# Fitting a nanobody to a mixed polar and hydrophobic site

A binder at this site had to cover hydrophobic side chains while accommodating the acidic and basic groups beside them, which are costly to take out of water without a partner. The target was a protein annotated as polyketide cyclase / dehydrase and lipid transport, possibly a single domain of it, and the binder was a nanobody. All structures and binding effects described here are computational predictions, not measurements.

Target sequence: MIAQRIHPPRSDDAKTSDNRLAVETTVAYLALPAPTLVARPDAVHVIVADSDDLGRWLYHLGGEVHRGPHTDDAALWTLRTETPVRGDGSKVAVRVHATVVDGDAVLVDVRRAVANV

Starting nanobody: QVQLVESGGGLVQAGGSLRLSCTASGYTSRIIFAAWYRQAPGKERELVAAIFALGSTDYADSVKGRFTISRDNTKNTVSLQMDSLKPEDTAVYYCNANVMNDETPRASRFWGQGTQVTVSS

Predicted structure:
């Protein structure tokens, strides 16, 4: 079948690929949870399973955590952070997102069960 | 606003054990994580162990299997049980807490004053 025409990557496509690679490298080096990763020219978005996973990103990379609008019993928490400084002095912006259920304030029961490890 | 008070440091012989405690007062809403850091003379502060809101934990490779972090939310206390201590564990140990504020949609970070741990050979 006739092959699709090949266009050179646009600068946004190249930036997106570079951003994905930088964040994937960081994830591997620090063993960070990154089950869903959406690279964009301006940032890489990482969707994690819960507040503990978001906390691991905060623990390793620092940054600012904000709680979004509350809907029903949950809110979206977003960590704004960045990769470590690369050799060329650049960083890649990272946004880590987790849905956090307000009722999860019952941390004592979970803590006691796992503290016996 | 949140005050972290550490205790349990001291001098111990190699192979011995210590239990550090960190008690939070003043502000106790949602914790994102609590952690212990340490800093030896002439070295940079390093992460030792963390415990997260839902109970998962993380440890530096150098302390895995020897140190155990735990949390008691009814006492707002985070503890670090340190077993099989080595001279290279000698450092000032700092408690750190990262919390989501109730009134503002922002997290805040707090530090304790540090407690000395000295392990003699």
């Amino acid at each position: 079948m006739i092959a699709q025409r090949i266009h050179p990557p646009r600068s946004d496509d190249a930036k997106t690929s570079d951003n994905r690679l930088a964040v994937e490298t960081t994830v591997a080096y620090l063993a960070l949870p990154a089950p869903t990763l959406v690279a964009r020219p301006d940032a890489v978005h990482v969707i994690v399973a819960d507040s503990d996973d978001l906390g691991r990103w905060l623990y390793h990379l620092g940054g600012e955590v904000h709680r979004g609008p509350h809907t029903d019993d949950a809110a979206l928490w977003t960590l704004r952070t960045e990769t470590p400084v690369r050799g060329d002095g650049s960083k890649v912006a990272v946004r880590v997102h987790a849905t956090v259920v307000d009722g999860d304030a019952v941390l004592v029961d979970v803590r006691r069960a796992v503290a016996n490890v | 606003q949140v005050q972290l008070v550490e205790s349990g440091g001291g001098l111990v012989q190699a192979g011995g054990s210590l239990r550090l405690s960190c008690t939070a007062s003043g502000y106790t809403s949602r914790i994102i994580f609590a952690a212990w850091y340490r800093q030896a003379p002439g070295k940079e502060r390093e992460l030792v162990a963390a415990i997260f809101a839902l109970g998962s934990t993380d440890y530096a490779d150098s302390v895995k299997g020897r140190f155990t972090i735990s949390r008691d939310n009814t006492k707002n206390t985070v503890s670090l049980q340190m077993d099989s201590l080595k001279p290279e564990d000698t450092a000032v140990y700092y408690c750190n807490a990262n919390v989501m504020n109730d009134e503002t949609p922002r997290a805040s970070r707090f530090w304790g004053q540090g407690t000395q741990v000295t392990v003699s050979s």

Residues are numbered sequentially along each chain, not by an antibody scheme. At the start, the nanobody's CDR1 and CDR2 lay against a target helix bearing D52, R56, L58 and Y59. CDR3 ran along the target strand from V65 to R67, beside W77.

## Trial 1: I31L, L54H, P105G

Together, I31L in CDR1, L54H in CDR2 and P105G in CDR3 were predicted to boost binding. L31 packed against target L107, which isoleucine had only grazed. Leucine at 54 had lain against acidic target residues, and histidine added hydrogen bonds to D52 and D104, plausibly a better match for carboxylates. G105 gave up proline's packing on target R67 but kept the bond between their backbones. The contributions could not be separated, and all three mutations were carried forward.

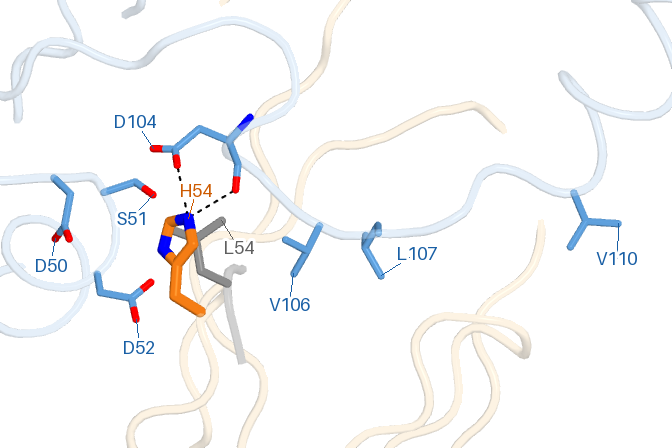
L54H near target D50, D52 and D104, with the old side chain in gray, the new one in orange and target residues in blue. Each close-up shows one of several predicted models, with close polar atoms joined by dashes; some don't hold up in repeat predictions, and the text doesn't count them.

## Trial 2: L31K, A50T, G105Y

The variant with L31K, A50T and G105Y scored far below the best design so far. Lysine in CDR1 only brushed target L107, and threonine in CDR2 lost alanine's close fit against target Y59. Y105 restored packing on target R67, although the backbone bond from binder D102 to that arginine disappeared. Poorer hydrophobic contact may have contributed, and the set was dropped.

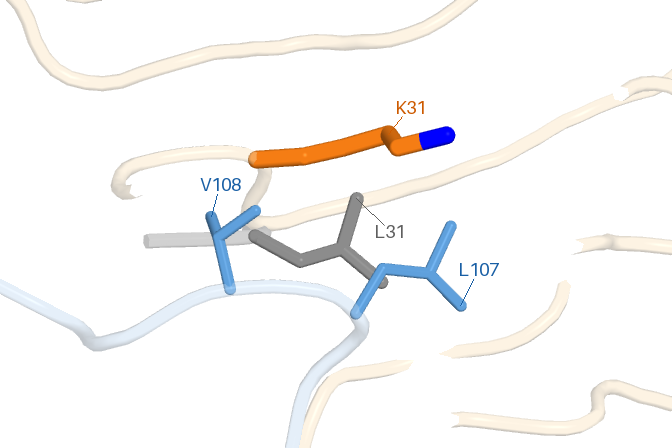
L31K near target L107 and V108, with the old binder laid onto the new pose.

## Trial 3: F52L

F52L, in CDR2, left predicted binding about the same. Leucine still covered target D52, G55 and Y59 but no longer packed on R56, which gained a salt bridge with binder D58. An aromatic ring therefore seemed dispensable here, but with no clear gain phenylalanine stayed.

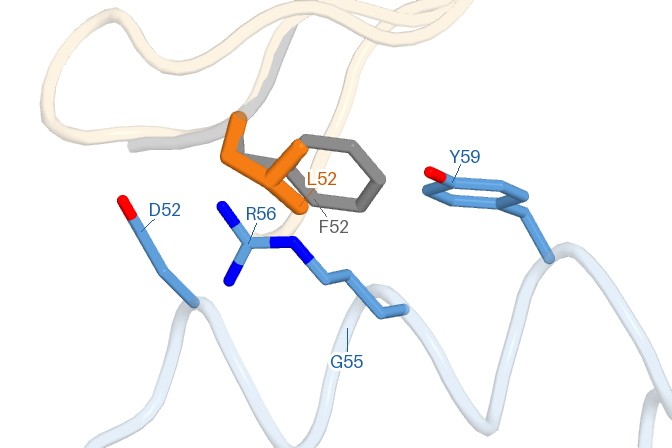
F52L against target D52, G55, R56 and Y59.

## Trial 4: S29Y, S56Q, D58L

Combining S29Y in CDR1 with S56Q and D58L in CDR2 was predicted to diminish binding sharply. Binder S56 had hydrogen-bonded to target D52 and R56, binder D58 to target Y59, while S29 had made little contact. The variant could not be placed reliably, so its contacts were unknown. Disruption of the polar CDR2 contacts was one possible cause, and it was discarded.

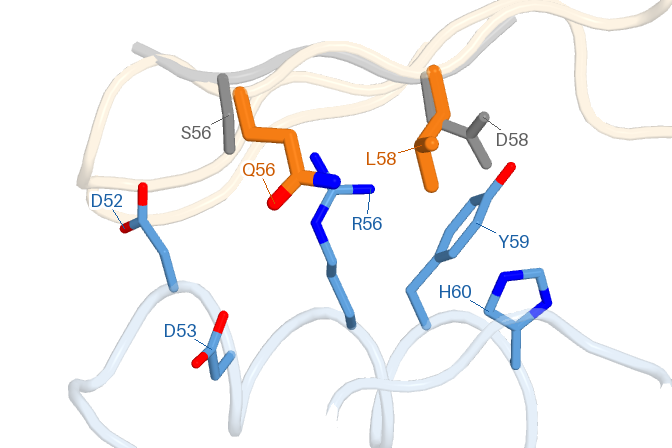
D58L and S56Q near target D52, R56, Y59 and H60, with the variant laid onto the earlier design's pose.

## Trial 5: S56D

With S56D alone, the design scored level with the best design so far. Serine's hydrogen bonds to target D52 and R56 gave way to a carboxylate close to the like-charged D52. The nearby positive charge of R56 may have offset the repulsion, but the contacts did not explain the tolerance. Serine was retained.

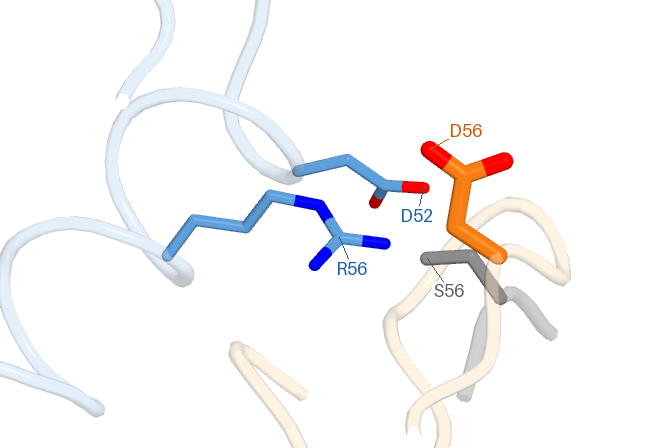
S56D beside target D52 and R56.

## Trial 6: I32L, F33S, S56I

I32L, F33S and S56I were predicted to destabilize the complex severely. In CDR1, I32 had rested on target L58 and W77, and F33 on G55, L58 and Y59. No dependable pose emerged for the variant. Exchanging a large ring for serine probably removed hydrophobic cover, though reshaping residue 32 or putting a nonpolar group at 56 could also have mattered. None was kept.

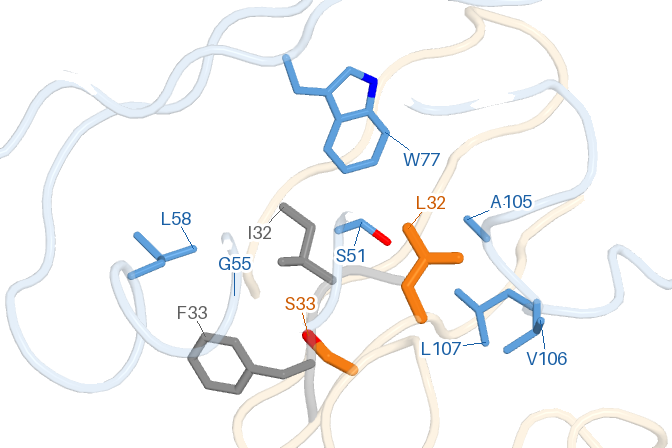
I32L and F33S near target G55, L58 and W77, with the variant laid onto the earlier design's pose.

## Trial 7: T28R, R30N, A53R

Predicted binding barely moved with T28R and R30N in CDR1 and A53R in CDR2. The pose shifted, and residue 28 lost its hydrogen bond to target D109, while residue 30 lost its hold on target W77, A105 and V101. R53 kept the backbone bond to target D52, and binder D58 gained a hydrogen bond to target H60. The lost contacts were apparently dispensable or compensated, and the variant was not adopted.

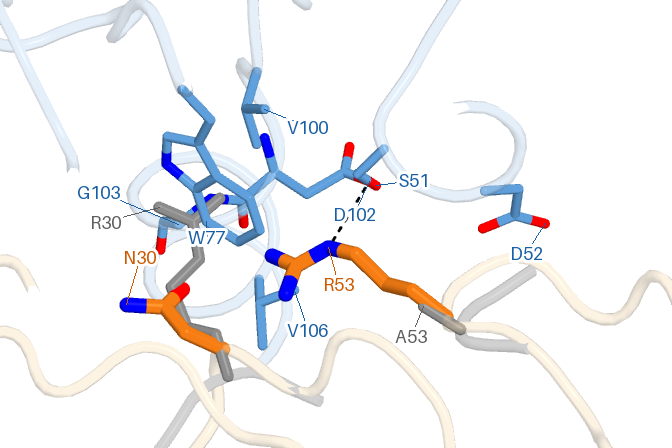
R30N and A53R with target S51, D52, W77 and V100.

## Trial 8: G26D, F52M, M100H

The design carrying G26D, F52M and M100H was expected to be a much weaker binder, and its pose was too uncertain to interpret. Binder G26 had lain at the edge, near target R111, F52 on the helix, and M100 against target V65, R67 and W77. Since leucine had been tolerated at 52, the polar ring at 100 was a reasonable suspect, though an unproven one. The set was dropped.

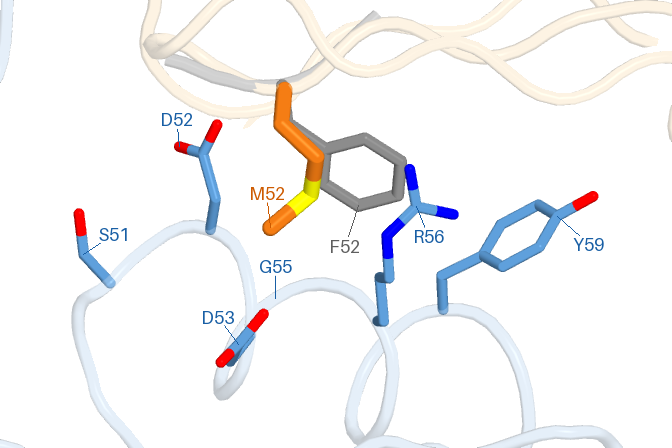
F52M near target D52, G55, R56 and Y59, with the variant laid onto the earlier design's pose.

## Trial 9: E103G

E103G, in CDR3, was predicted to stabilize the complex. Neither residue touched the target steadily, so the effect was presumably indirect, perhaps through greater loop freedom or the removal of a negative charge. Elsewhere, binder A35 and the backbone of A49 engaged target Y59, and binder D58 formed a salt bridge with target R56, while binder R30 lost a hydrogen bond. The mutation was carried forward.

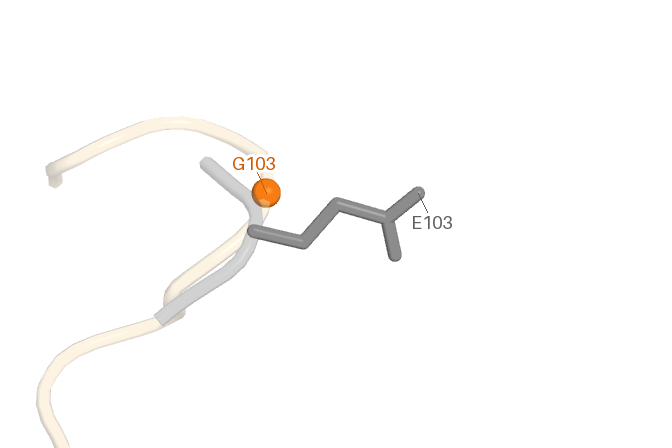
E103G, with no target residue close enough to be drawn.

## Trial 10: T28I, A34I

The CDR1 pair T28I and A34I scored above the best design so far. Neither position made steady target contact before or after, although binder H54 gained a hydrogen bond to the backbone of target D104. Isoleucine may have helped settle the loop within the nanobody, but the contacts offered little explanation. Both mutations were kept.

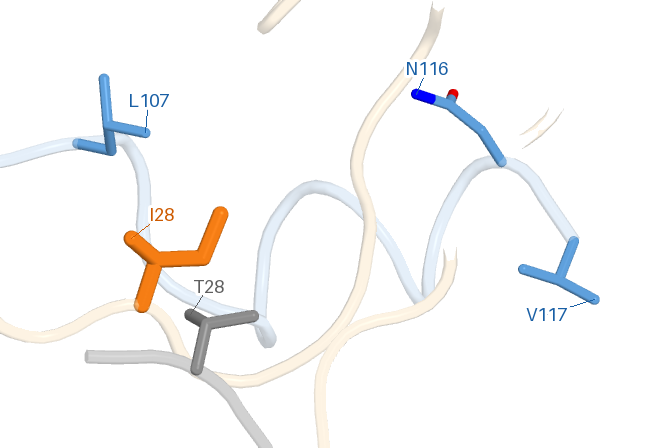
T28I with target L107, N116 and V117.

## Trial 11: R30Y, F33M, G55R

R30Y and F33M in CDR1, with G55R in CDR2, were predicted to diminish binding. Y30 gave up arginine's salt bridge with target D102 but packed widely and hydrogen-bonded to target S51 and D104, and R55 paired with target D109. However, M33 no longer covered target G55, and binder I32 and Y37 lost their packing on target L58 and Y59, respectively. A looser fit on the helix may have outweighed the new contacts, and the variant was set aside.

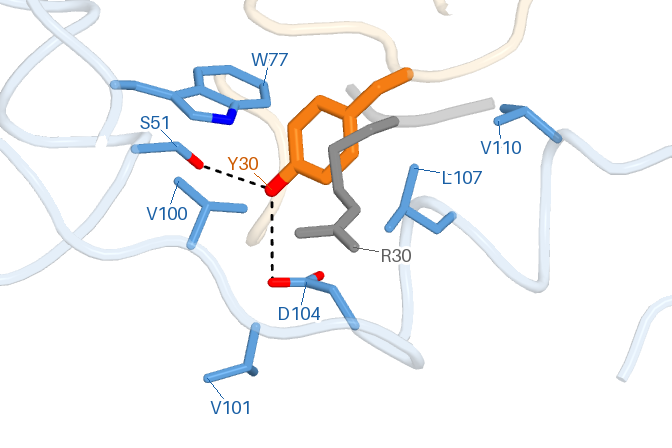
R30Y among target S51, W77, V100, D104 and L107.

## Trial 12: I32A, F52V, S56N

A far weaker binder was expected from I32A, F52V and S56N. The first two shortened side chains that had covered target L58, W77 and Y59, and the third changed the hydrogen-bonding partner of target D52 and R56. Lost hydrophobic volume was a plausible cause, but without a trustworthy pose this remained an inference. The mutations were discarded.

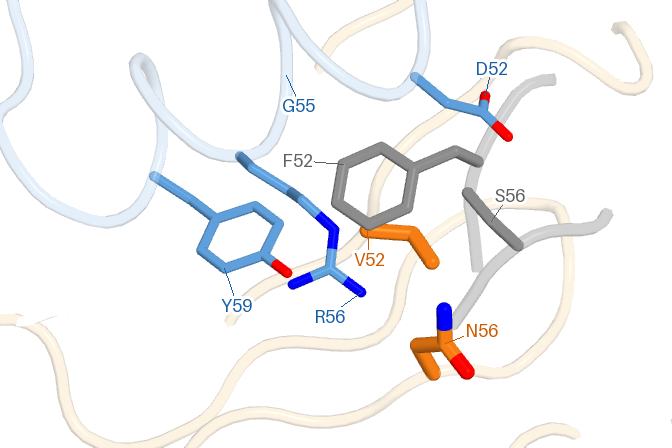
F52V and S56N near target D52, G55, R56 and Y59.

## Trial 13: F33Q, A53S

F33Q with A53S was predicted to destabilize the complex greatly. S53 added hydrogen bonds to target S51 and D52, whereas Q33 barely reached target G55, L58 and Y59. A target glycine leaves room on a helix for a broad, flat group, which a flexible amide would supply poorly. Position 33 seemed the likelier cause, although it was not tested alone, and neither mutation was kept.

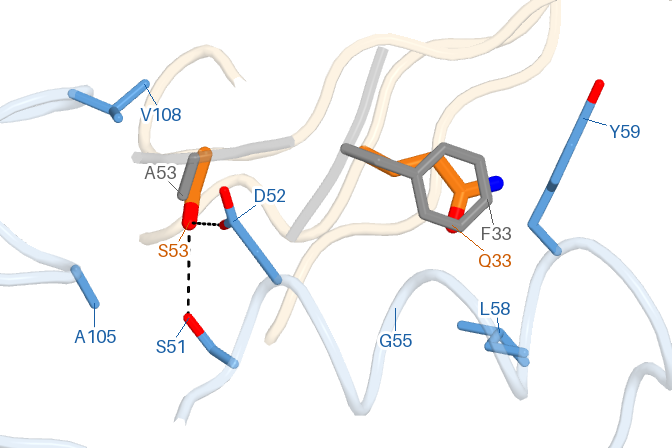
A53S and F33Q with target S51, D52, G55, L58 and Y59.

## Trial 14: G55E, R106K

G55E in CDR2 and R106K in CDR3 made no appreciable difference to predicted binding. Binder residue 55 still only skimmed target D52, and lysine packed on target H66 as arginine had. Preserved contacts fitted the unchanged outcome, and the pair was not adopted.

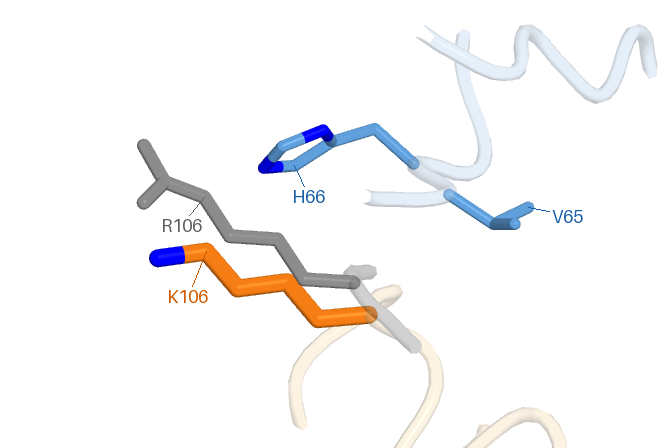
R106K beside target V65 and H66.

## Trial 15: R30H, S56Y, N98V

With R30H, S56Y and N98V, the design scored far below the best design so far. H30 kept contact with target W77 but lost the salt bridge, Y56 packed on target R56 in place of serine's hydrogen bonds, and V98 in CDR3 drew away from target L58. Binder Y37, A49 and T57 also lost contacts with the helix. Tyrosine's bulk may have unseated that side of the interface, though no single cause was isolated. The set was dropped.

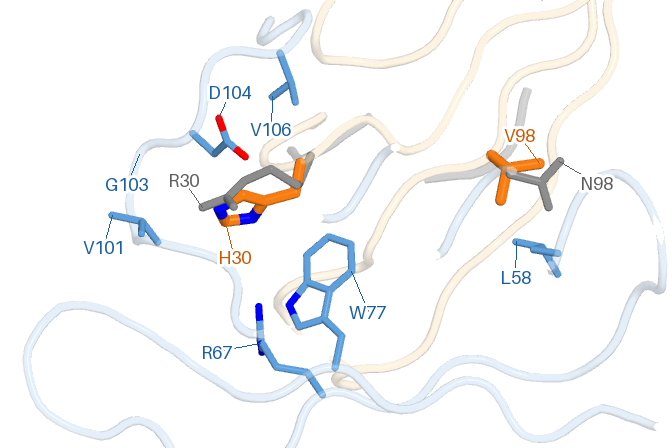
R30H and N98V with target L58, R67, W77 and V101.

## Trial 16: M100E

The single CDR3 mutation M100E was predicted to diminish binding drastically. Glutamate formed a salt bridge with target R67 but lost methionine's packing on V65, R67 and W77. Meanwhile, binder D102 lost its own salt bridge and backbone bond to R67. In effect, one ion pair replaced another at the cost of hydrophobic contact, suggesting that this position needed a nonpolar chain, as the histidine variant had also hinted. Methionine stayed.

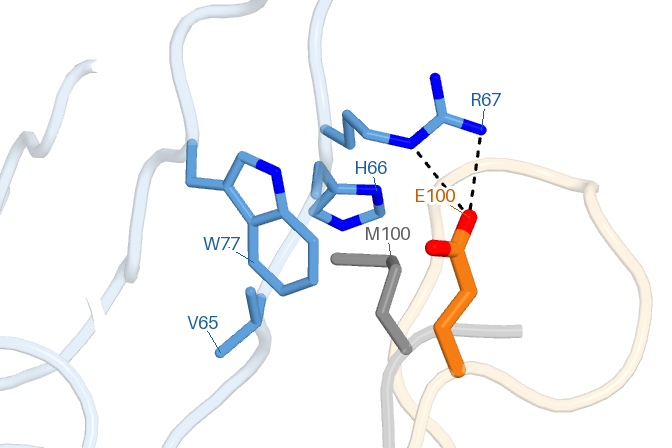
M100E among target V65, H66, R67 and W77.

## Trial 17: R30V

R30V, in CDR1, scored about the same as the best design so far. Valine kept the packing on target W77 and A105 but could not form the salt bridge with target D102. That ion pair evidently added little net benefit, and the mutation was not taken up.

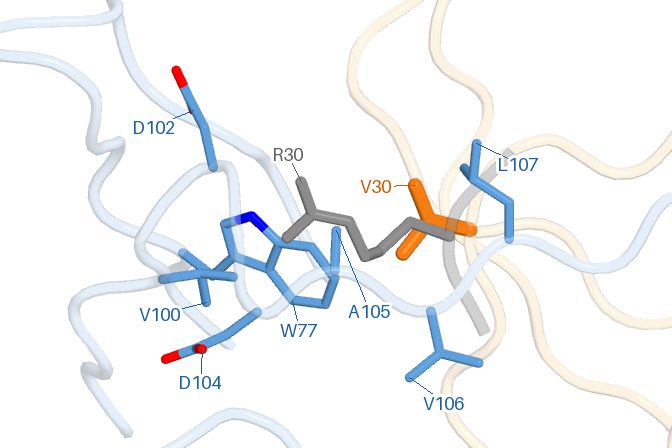
R30V near target W77, D102 and A105.

## The final design and what the target wants

The best design overall came from trial 10 and carried T28I, I31L, A34I, L54H, E103G and P105G. It was expected to be a far stronger binder than the starting nanobody, with a confidently modelled interface.

Final nanobody: QVQLVESGGGLVQAGGSLRLSCTASGYISRLIFIAWYRQAPGKERELVAAIFAHGSTDYADSVKGRFTISRDNTKNTVSLQMDSLKPEDTAVYYCNANVMNDGTGRASRFWGQGTQVTVSS

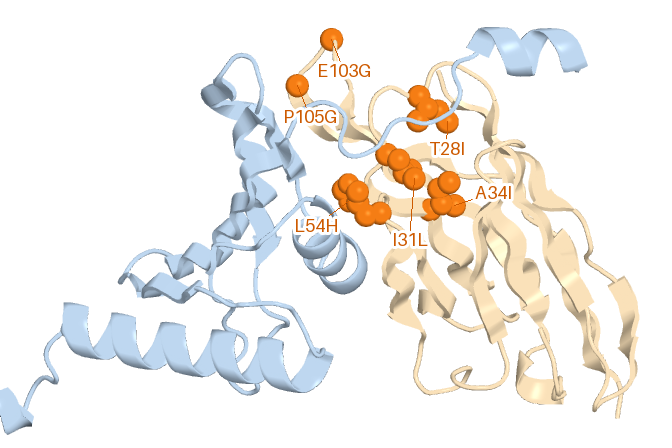
The final complex, with the target in pale blue, the binder in pale orange and side chains that differ from the start as orange spheres.

The predictions favored hydrophobic cover over target L58, Y59, V65 and W77. The clearest case was methionine at binder position 100. Grouped mutations also supported keeping I32 and F33, while position 52 accepted phenylalanine or leucine.

Around that core, the favored design placed H54 against target D52 and D104, an acidic D58 against target R56, and a small polar residue at 56, where serine and aspartate both served. Backbone bonds from binder residues 102, 105 and 107 held CDR3 along the target strand. Glycine was preferred to glutamate at 103, and binder positions 30, 53, 55 and 106 tolerated some variation.

The predictions argued for avoiding charge at 100 and, less certainly, polar residues at 33 and bulky ones at 56. Above all, they disfavored trading the central hydrophobic packing for an extra salt bridge or hydrogen bond.